# Reading a nanobody interface with a DUF5655 protein

Target, a DUF5655 domain-containing protein from Flavobacteriaceae: MKPAENYILDQPEPYKSILMHLQILIESTFPEVDLQFKWNIPFYYLEQKPFCYLNPSKKKGYVDVAFWASAHLTKYNEHLISENRKVVKSLRYYKLEDINEEILLTVLKEAHQLKGKGFYKKKD

Starting nanobody: QLQLVESGGGLVQAGGSMRLSCAASGTLDPEFMGWHRQAPGKQRELVAKISTVDSILDDSVKGRFTISRDNTKNTVYLQMNSLKVEDTAVYYCAALSFTEYGDTYWGQGTQVTVSS

The predicted pose of the binder on its target:
């Protein structure tokens, strides 16, 4: 079993259910993704380049799906959270019911089409 | 380019304390900064990470170690209290950069040796 899969199964609820659902959606939509475990969280790679990562925050009570192509994303911007991060944008889920498949898959598909485009340095 | 410069480390008796620091230089604003350690014969493992959102410590060091960040200096600190012999390792400052390959940048490593 991959280290990232062990991590997901070890998480308490609601994080485990959220992470498992996200894993299923991402891997079924993009079978070519490579799941790695870095910084003690799941990282998805496309063709050896980072695509997105799953970042639970137990202190804040959510799971983020954060996108490497964040600077180039245009769809569903009102759902993308930046906070104090200069580049990274994320979709944020507090409970399993918060996962809107249409929004998630649309943003994931846009990010997939943007692979290799988006290495913004810290600029507005 | 992001460069990480570590300071601190050395020999300490069990029960003692030590503080490691890591200054980041460069134009990138890393997503995560933190500390990994590598004990002899073992793989490098995450000890603590910090972002603008939160900080996370490995279970083996919770209650004993504290991670903090001075954003004005791009410097991260690892305060290590109640040190144990099993904390003996090379400690590497690390940062996740928004480069093309999502590389982790590593410091040179600093030896922490805890004697009984």
């Amino acid at each position: 079993m991959k280290p990232a899969e062990n991590y997901i199964l070890d998480q308490p609820e609601p994080y485990k259910s959220i992470l498992m659902h996200l894993q299923i959606l991402i891997e079924s939509t993009f079978p070519e993704v490579d799941l790695q475990f870095k910084w003690n969280i799941p990282f998805y790679y496309l063709e050896q380049k980072p695509f997105c990562y799953l970042n639970p925050s137990k202190k804040k009570g959510y799971v983020d799906v954060a996108f490497w192509a964040s600077a180039h994303l245009t769809k569903y911007n009102e759902h993308l959270i930046s906070e104090n991060r200069k580049v990274v944008k994320s979709l944020r889920y507090y409970k399993l019911e918060d996962i809107n498949e249409e929004i998630l898959l649309t943003v994931l598909k846009e990010a997939h089409q943007l692979k290799g485009k988006g290495f913004y340095k810290k600029k507005d | 380019q992001l460069q990480l410069v570590e300071s601190g480390g050395g020999l300490v008796q069990a029960g003692g304390s030590m503080r490691l620091s890591c200054a980041a230089s460069g134009t990138l604003d890393p997503e995560f900064m933190g500390w990994h350690r590598q004990a002899p014969g073992k793989q490098r493992e995450l000890v603590a990470k910090i972002s603008t959102v939160d900080s996370i410590l490995d279970d083996s060091v919770k209650g004993r170690f504290t991670i903090s960040r001075d954003n004005t200096k791009n410097t991260v600190y690892l305060q290590m209290n109640s040190l144990k012999v099993e904390d003996t390792a090379v400690y590497y400052c690390a940062a996740l950069s928004f480069t093309e390959y999502g590389d982790t940048y590593w410091g040179q490593g600093t030896q922490v040796t805890v004697s009984s």

The site spans target strands bearing I41, F43, K49 and Y53, and loops bearing W39, W68, S82 to V88, F119 and Y120. Numbering is sequential along each chain and follows no antibody scheme.

Every structure and outcome here is computed, and none is measured. Each mutant carries one swap in the binder and is compared with the reference, the best design so far.

## The CDR1 and CDR3 side chains

What happens to binding in the Y101->W mutant?

Prediction: It likely stays put. Both rings rest against target K49 from this CDR3 position, so the larger one seems to add nothing. Y101 stays.

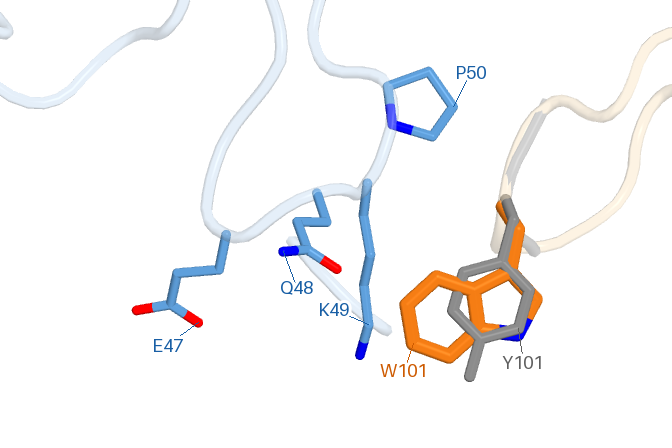
Y101->W, with the old side chain in gray, the new one in orange and target E47, Q48, K49 and P50 in blue. The close-ups each come from a single predicted structure, whose polar contacts are dashed; the text counts only contacts that most of the models share.

How does D29->W affect the favourability of binding?

Prediction: It is essentially unaffected. D29 in CDR1 lies against target K86 and forms a salt bridge with it. Tryptophan keeps the contact without the charge, which suggests that the bridge is dispensable. D29 stays.

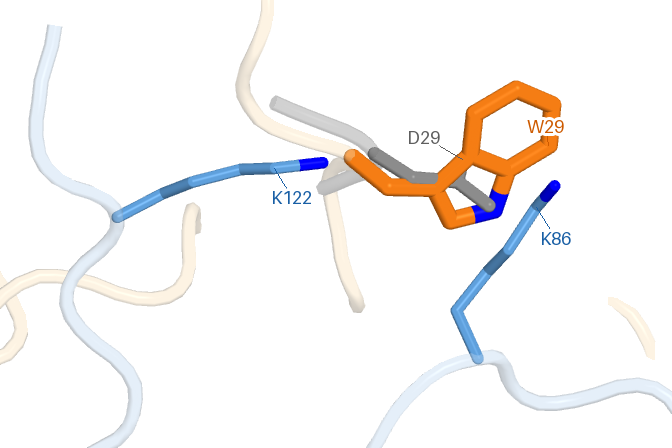
D29->W beside target K86 and K122.

Is A94->F likely to hurt the interaction with the target?

Prediction: Yes, severely. A94 in CDR3 sits against target W39, whereas the mutant cannot be placed reliably on the target. Its contacts are therefore unknown, but a phenyl ring probably cannot fit where a methyl group does. A94 stays.

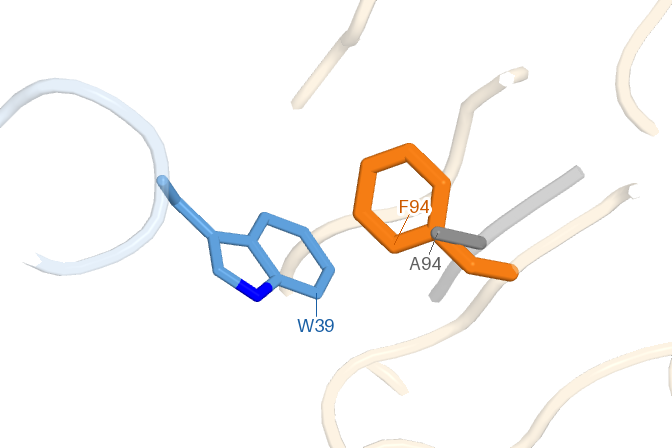
A94->F beside target W39.

Does F32->S favour binding or disfavour it?

Prediction: It disfavours it. F32 in CDR1 touches target W39, I41 and Y53. Serine reaches only W39, and binder L96 also loses target W68. A small polar group presumably leaves this hydrophobic patch poorly covered.

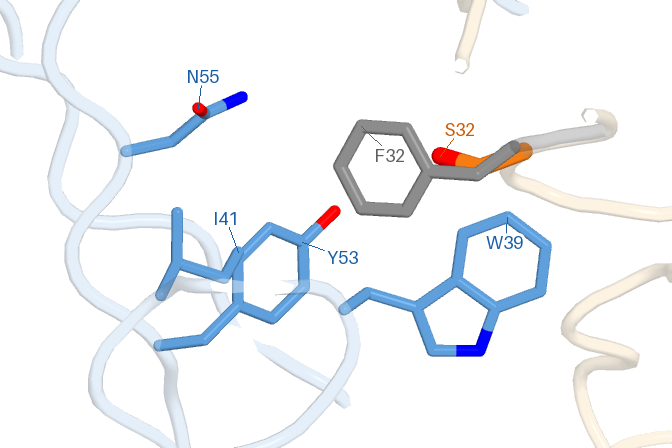
F32->S with target W39, I41, Y53 and N55.

What happens to binding with F32->R?

Prediction: It likely goes down. Arginine also retains only target W39, and binder E31 loses its hydrogen bond and packing with target Y53. Length alone apparently cannot replace a nonpolar ring, and F32 stays.

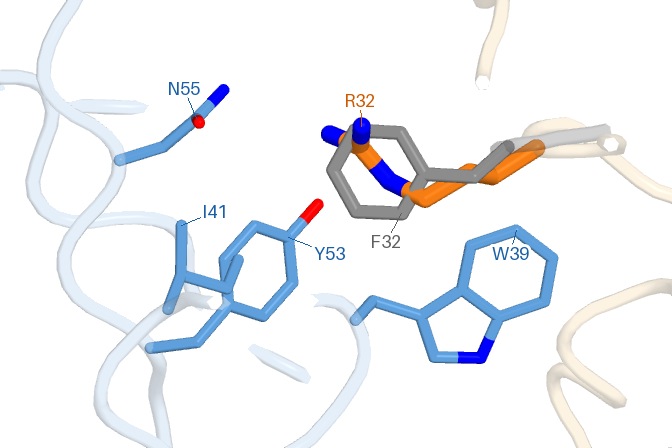
F32->R with target W39, I41, Y53 and N55.

How is the favourability of binding affected by F98->L?

Prediction: It goes up. F98 in CDR3 lies against target W68, V87 and V88. Leucine keeps W68 and trades the valines for Y120, perhaps because a smaller, branched group settles more easily among the aromatic rings. This mutant becomes the reference.

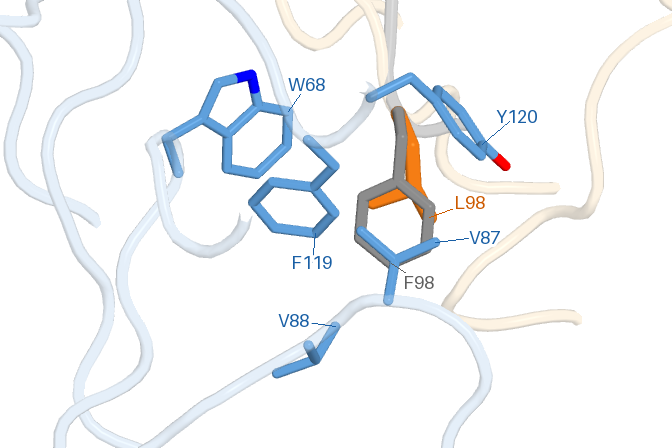
F98->L with target W68, V87, V88, F119 and Y120.

## Along CDR3

Would T104->V hurt the interaction?

Prediction: Yes, it likely would. T104 both touches target W39 and hydrogen bonds to it. Valine is similar in shape but has no hydroxyl and only grazes W39. Binder F32 gains contact with target F43, apparently too little to compensate. T104 stays.

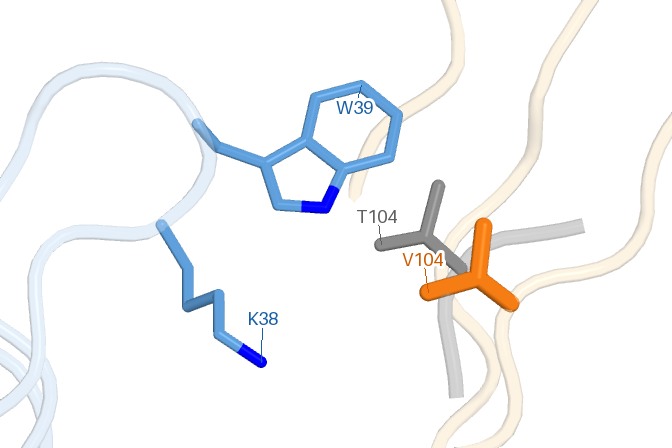
T104->V beside target K38 and W39.

Does T99->A favour binding or disfavour it?

Prediction: Neither, it seems. Binder residue 99 hydrogen bonds to target W68 through its backbone, which alanine does too. The threonine side chain appears to contribute little, and the reference is unchanged.

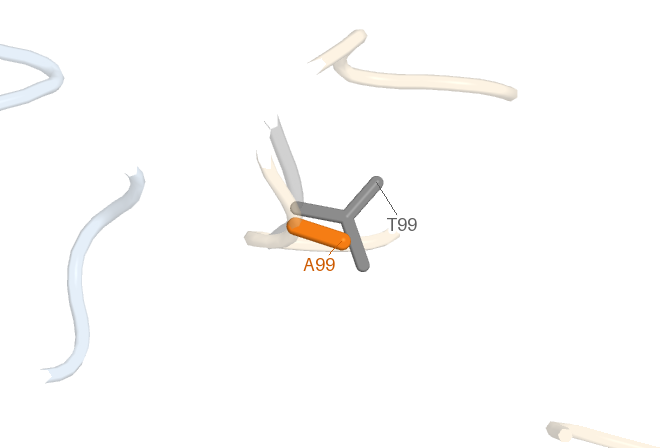
T99->A, with no target residue near enough to be drawn.

What happens to binding in the Y101->V mutant?

Prediction: It likely holds steady. Valine gives up tyrosine's contact with target K49 and finds no lasting replacement, so that contact probably matters little. Y101 stays.

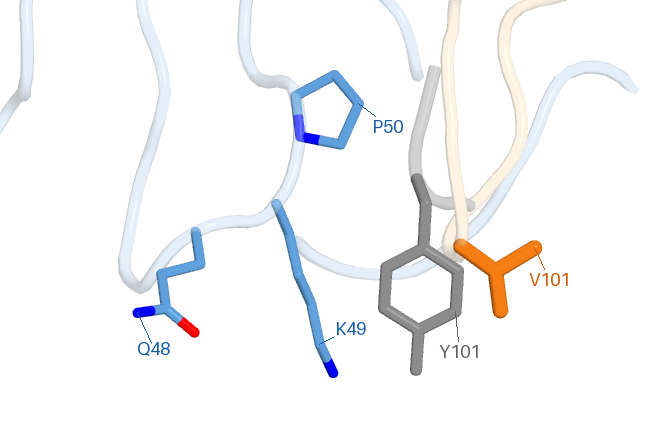
Y101->V with target Q48, K49 and P50.

How does L96->I affect the favourability of binding?

Prediction: It goes down. Both isomers touch target W39, F43 and W68, so the contacts do not explain the drop. Branching nearer the backbone may suit this aromatic cluster less well. L96 stays.

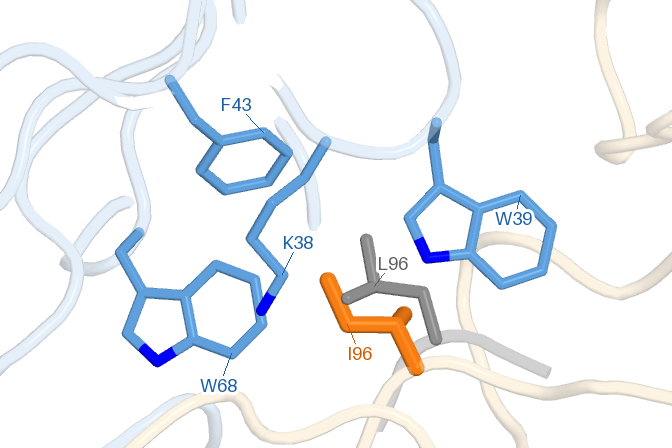
L96->I with target K38, W39, F43 and W68.

## CDR1 and the target's aromatic residues

Is E31->M likely to hurt the interaction?

Prediction: Yes, it probably does. In the reference, E31 hydrogen bonds to target Y53 and touches V88. Methionine touches both but loses the bond, and its packing seemingly does not repay the loss. The swap is dropped.

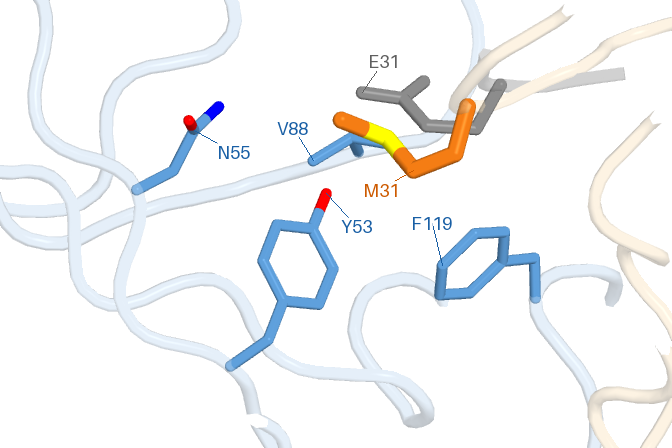
E31->M with target Y53, N55, V88 and F119.

Does G34->L favour binding or disfavour it?

Prediction: It strongly disfavours it. G34 only brushes target W39. Leucine makes fuller contact, but binder framework residues H36 and L46 both lose W39, and binder E31 loses its hydrogen bond to target Y53. The added bulk probably displaces the tryptophan from its seat. G34 stays.

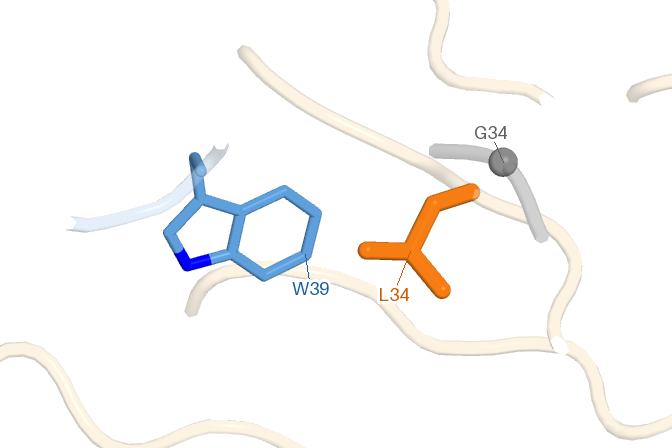
G34->L beside target W39.

What happens to binding with E31->V?

Prediction: It likely goes up. Valine exchanges glutamate's hydrogen bond to target Y53 and contact with V88 for packing against Y53 and W68, while binder D29 loses its salt bridge to target K86. Since methionine fares worse, the benefit seems to need a compact shape as well as hydrophobicity. This mutant becomes the reference.

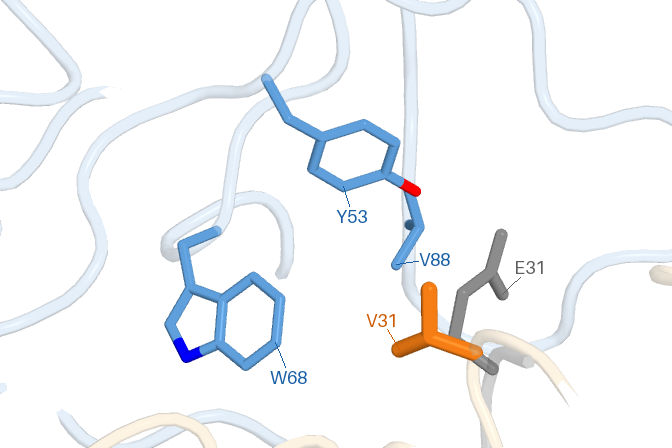
E31->V with target Y53, W68 and V88.

## Across the three CDRs

How is the favourability of binding affected by T99->M?

Prediction: It falls steeply. The backbone hydrogen bond to target W68 disappears, and methionine hardly reaches that residue. Binder F32, L96 and L98 also lose target Y53, W68 and V87, respectively. Alanine is tolerated here, so the longer side chain may be shifting CDR3. T99 stays.

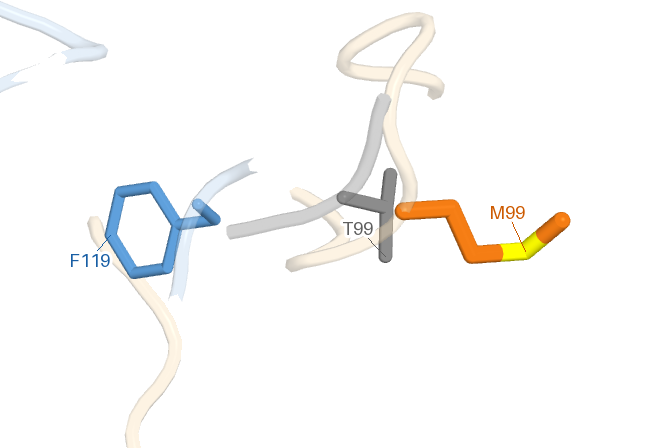
T99->M beside target F119.

Would T52->G hurt the interaction?

Prediction: No, it should help. T52 in CDR2 leans on target N84, whereas glycine forms a hydrogen bond with it, backbone to backbone. Removing the side chain plausibly lets the two main chains approach and align. This mutant becomes the reference.

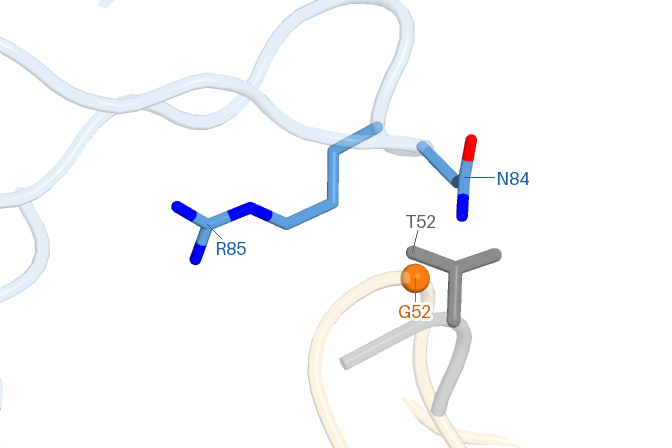
T52->G beside target N84 and R85.

Does T104->I favour binding or disfavour it?

Prediction: Neither, it seems. Isoleucine loses threonine's hydrogen bond and most of its contact with target W39. Binder L98 gains target V88, while binder E100 loses target F119 and binder G102 loses its backbone bond to target K38.

Valine, tried in an earlier reference, also lacks the hydroxyl yet ranks worse, so the missing bond alone cannot decide the outcome. The contacts leave the difference unexplained. T104 stays.

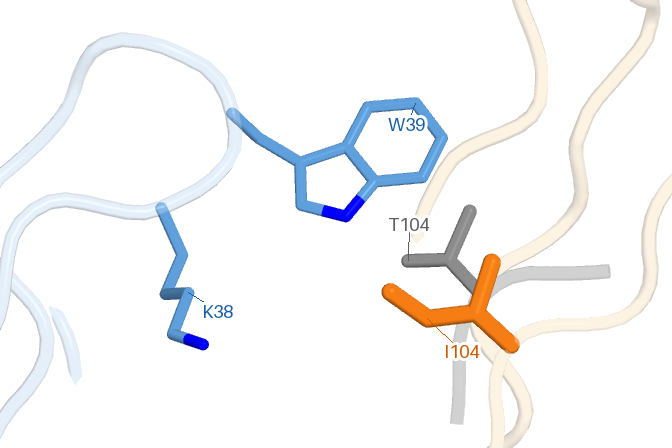
T104->I beside target K38 and W39.

What happens to binding in the L28->Y mutant?

Prediction: It likely stays put. Neither side chain makes lasting contact with the target from this CDR1 position, which probably explains the tolerance. L28 stays.

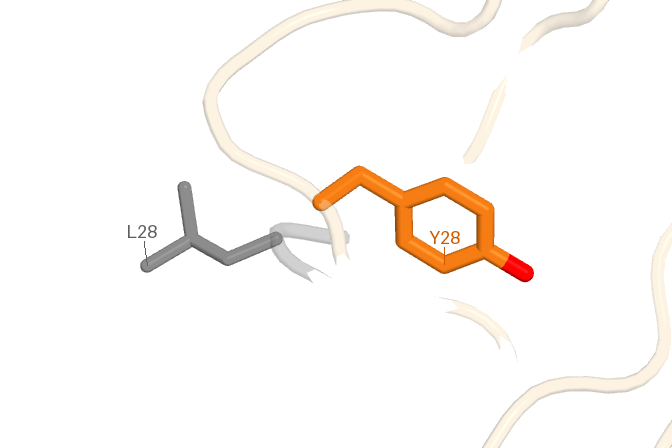
L28->Y, with no target residue near enough to be drawn.

## The whole interface

The best design carries F98->L, E31->V and T52->G. It ranks far above the start, and its interface is predicted with confidence.

Its sequence: QLQLVESGGGLVQAGGSMRLSCAASGTLDPVFMGWHRQAPGKQRELVAKISGVDSILDDSVKGRFTISRDNTKNTVYLQMNSLKVEDTAVYYCAALSLTEYGDTYWGQGTQVTVSS

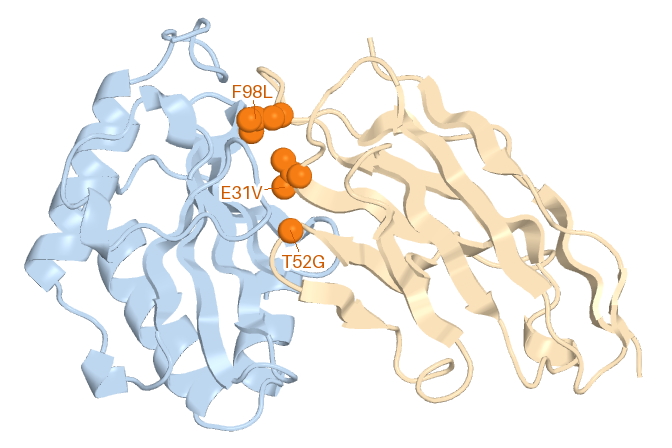
The final complex, with the target in pale blue, the binder in pale orange and side chains that differ from the start as orange spheres.

## What the target asks of a binder

The predictions favour a close-fitting seat for target W39, lined by binder F32, H36, L46, K49, A94, L96 and T104. They prefer small residues at binder positions 34 and 94, phenylalanine over serine or arginine at 32, and leucine over isoleucine at 96. At 104, threonine does better than valine and about as well as isoleucine.

Near target Y53, W68 and Y120, they favour compact hydrophobic groups on the binder: valine at 31 and leucine at 98. Backbone hydrogen bonds appear to count too, with glycine at binder position 52 meeting target N84, and threonine or alanine at 99 meeting target W68.

Binder positions 28, 29 and 101 tolerate the swaps tried, with no predicted gain. The predictions argue against methionine at 31 and, most strongly, against added bulk at 34, 94 and 99, where one larger side chain can apparently unsettle the interface around it.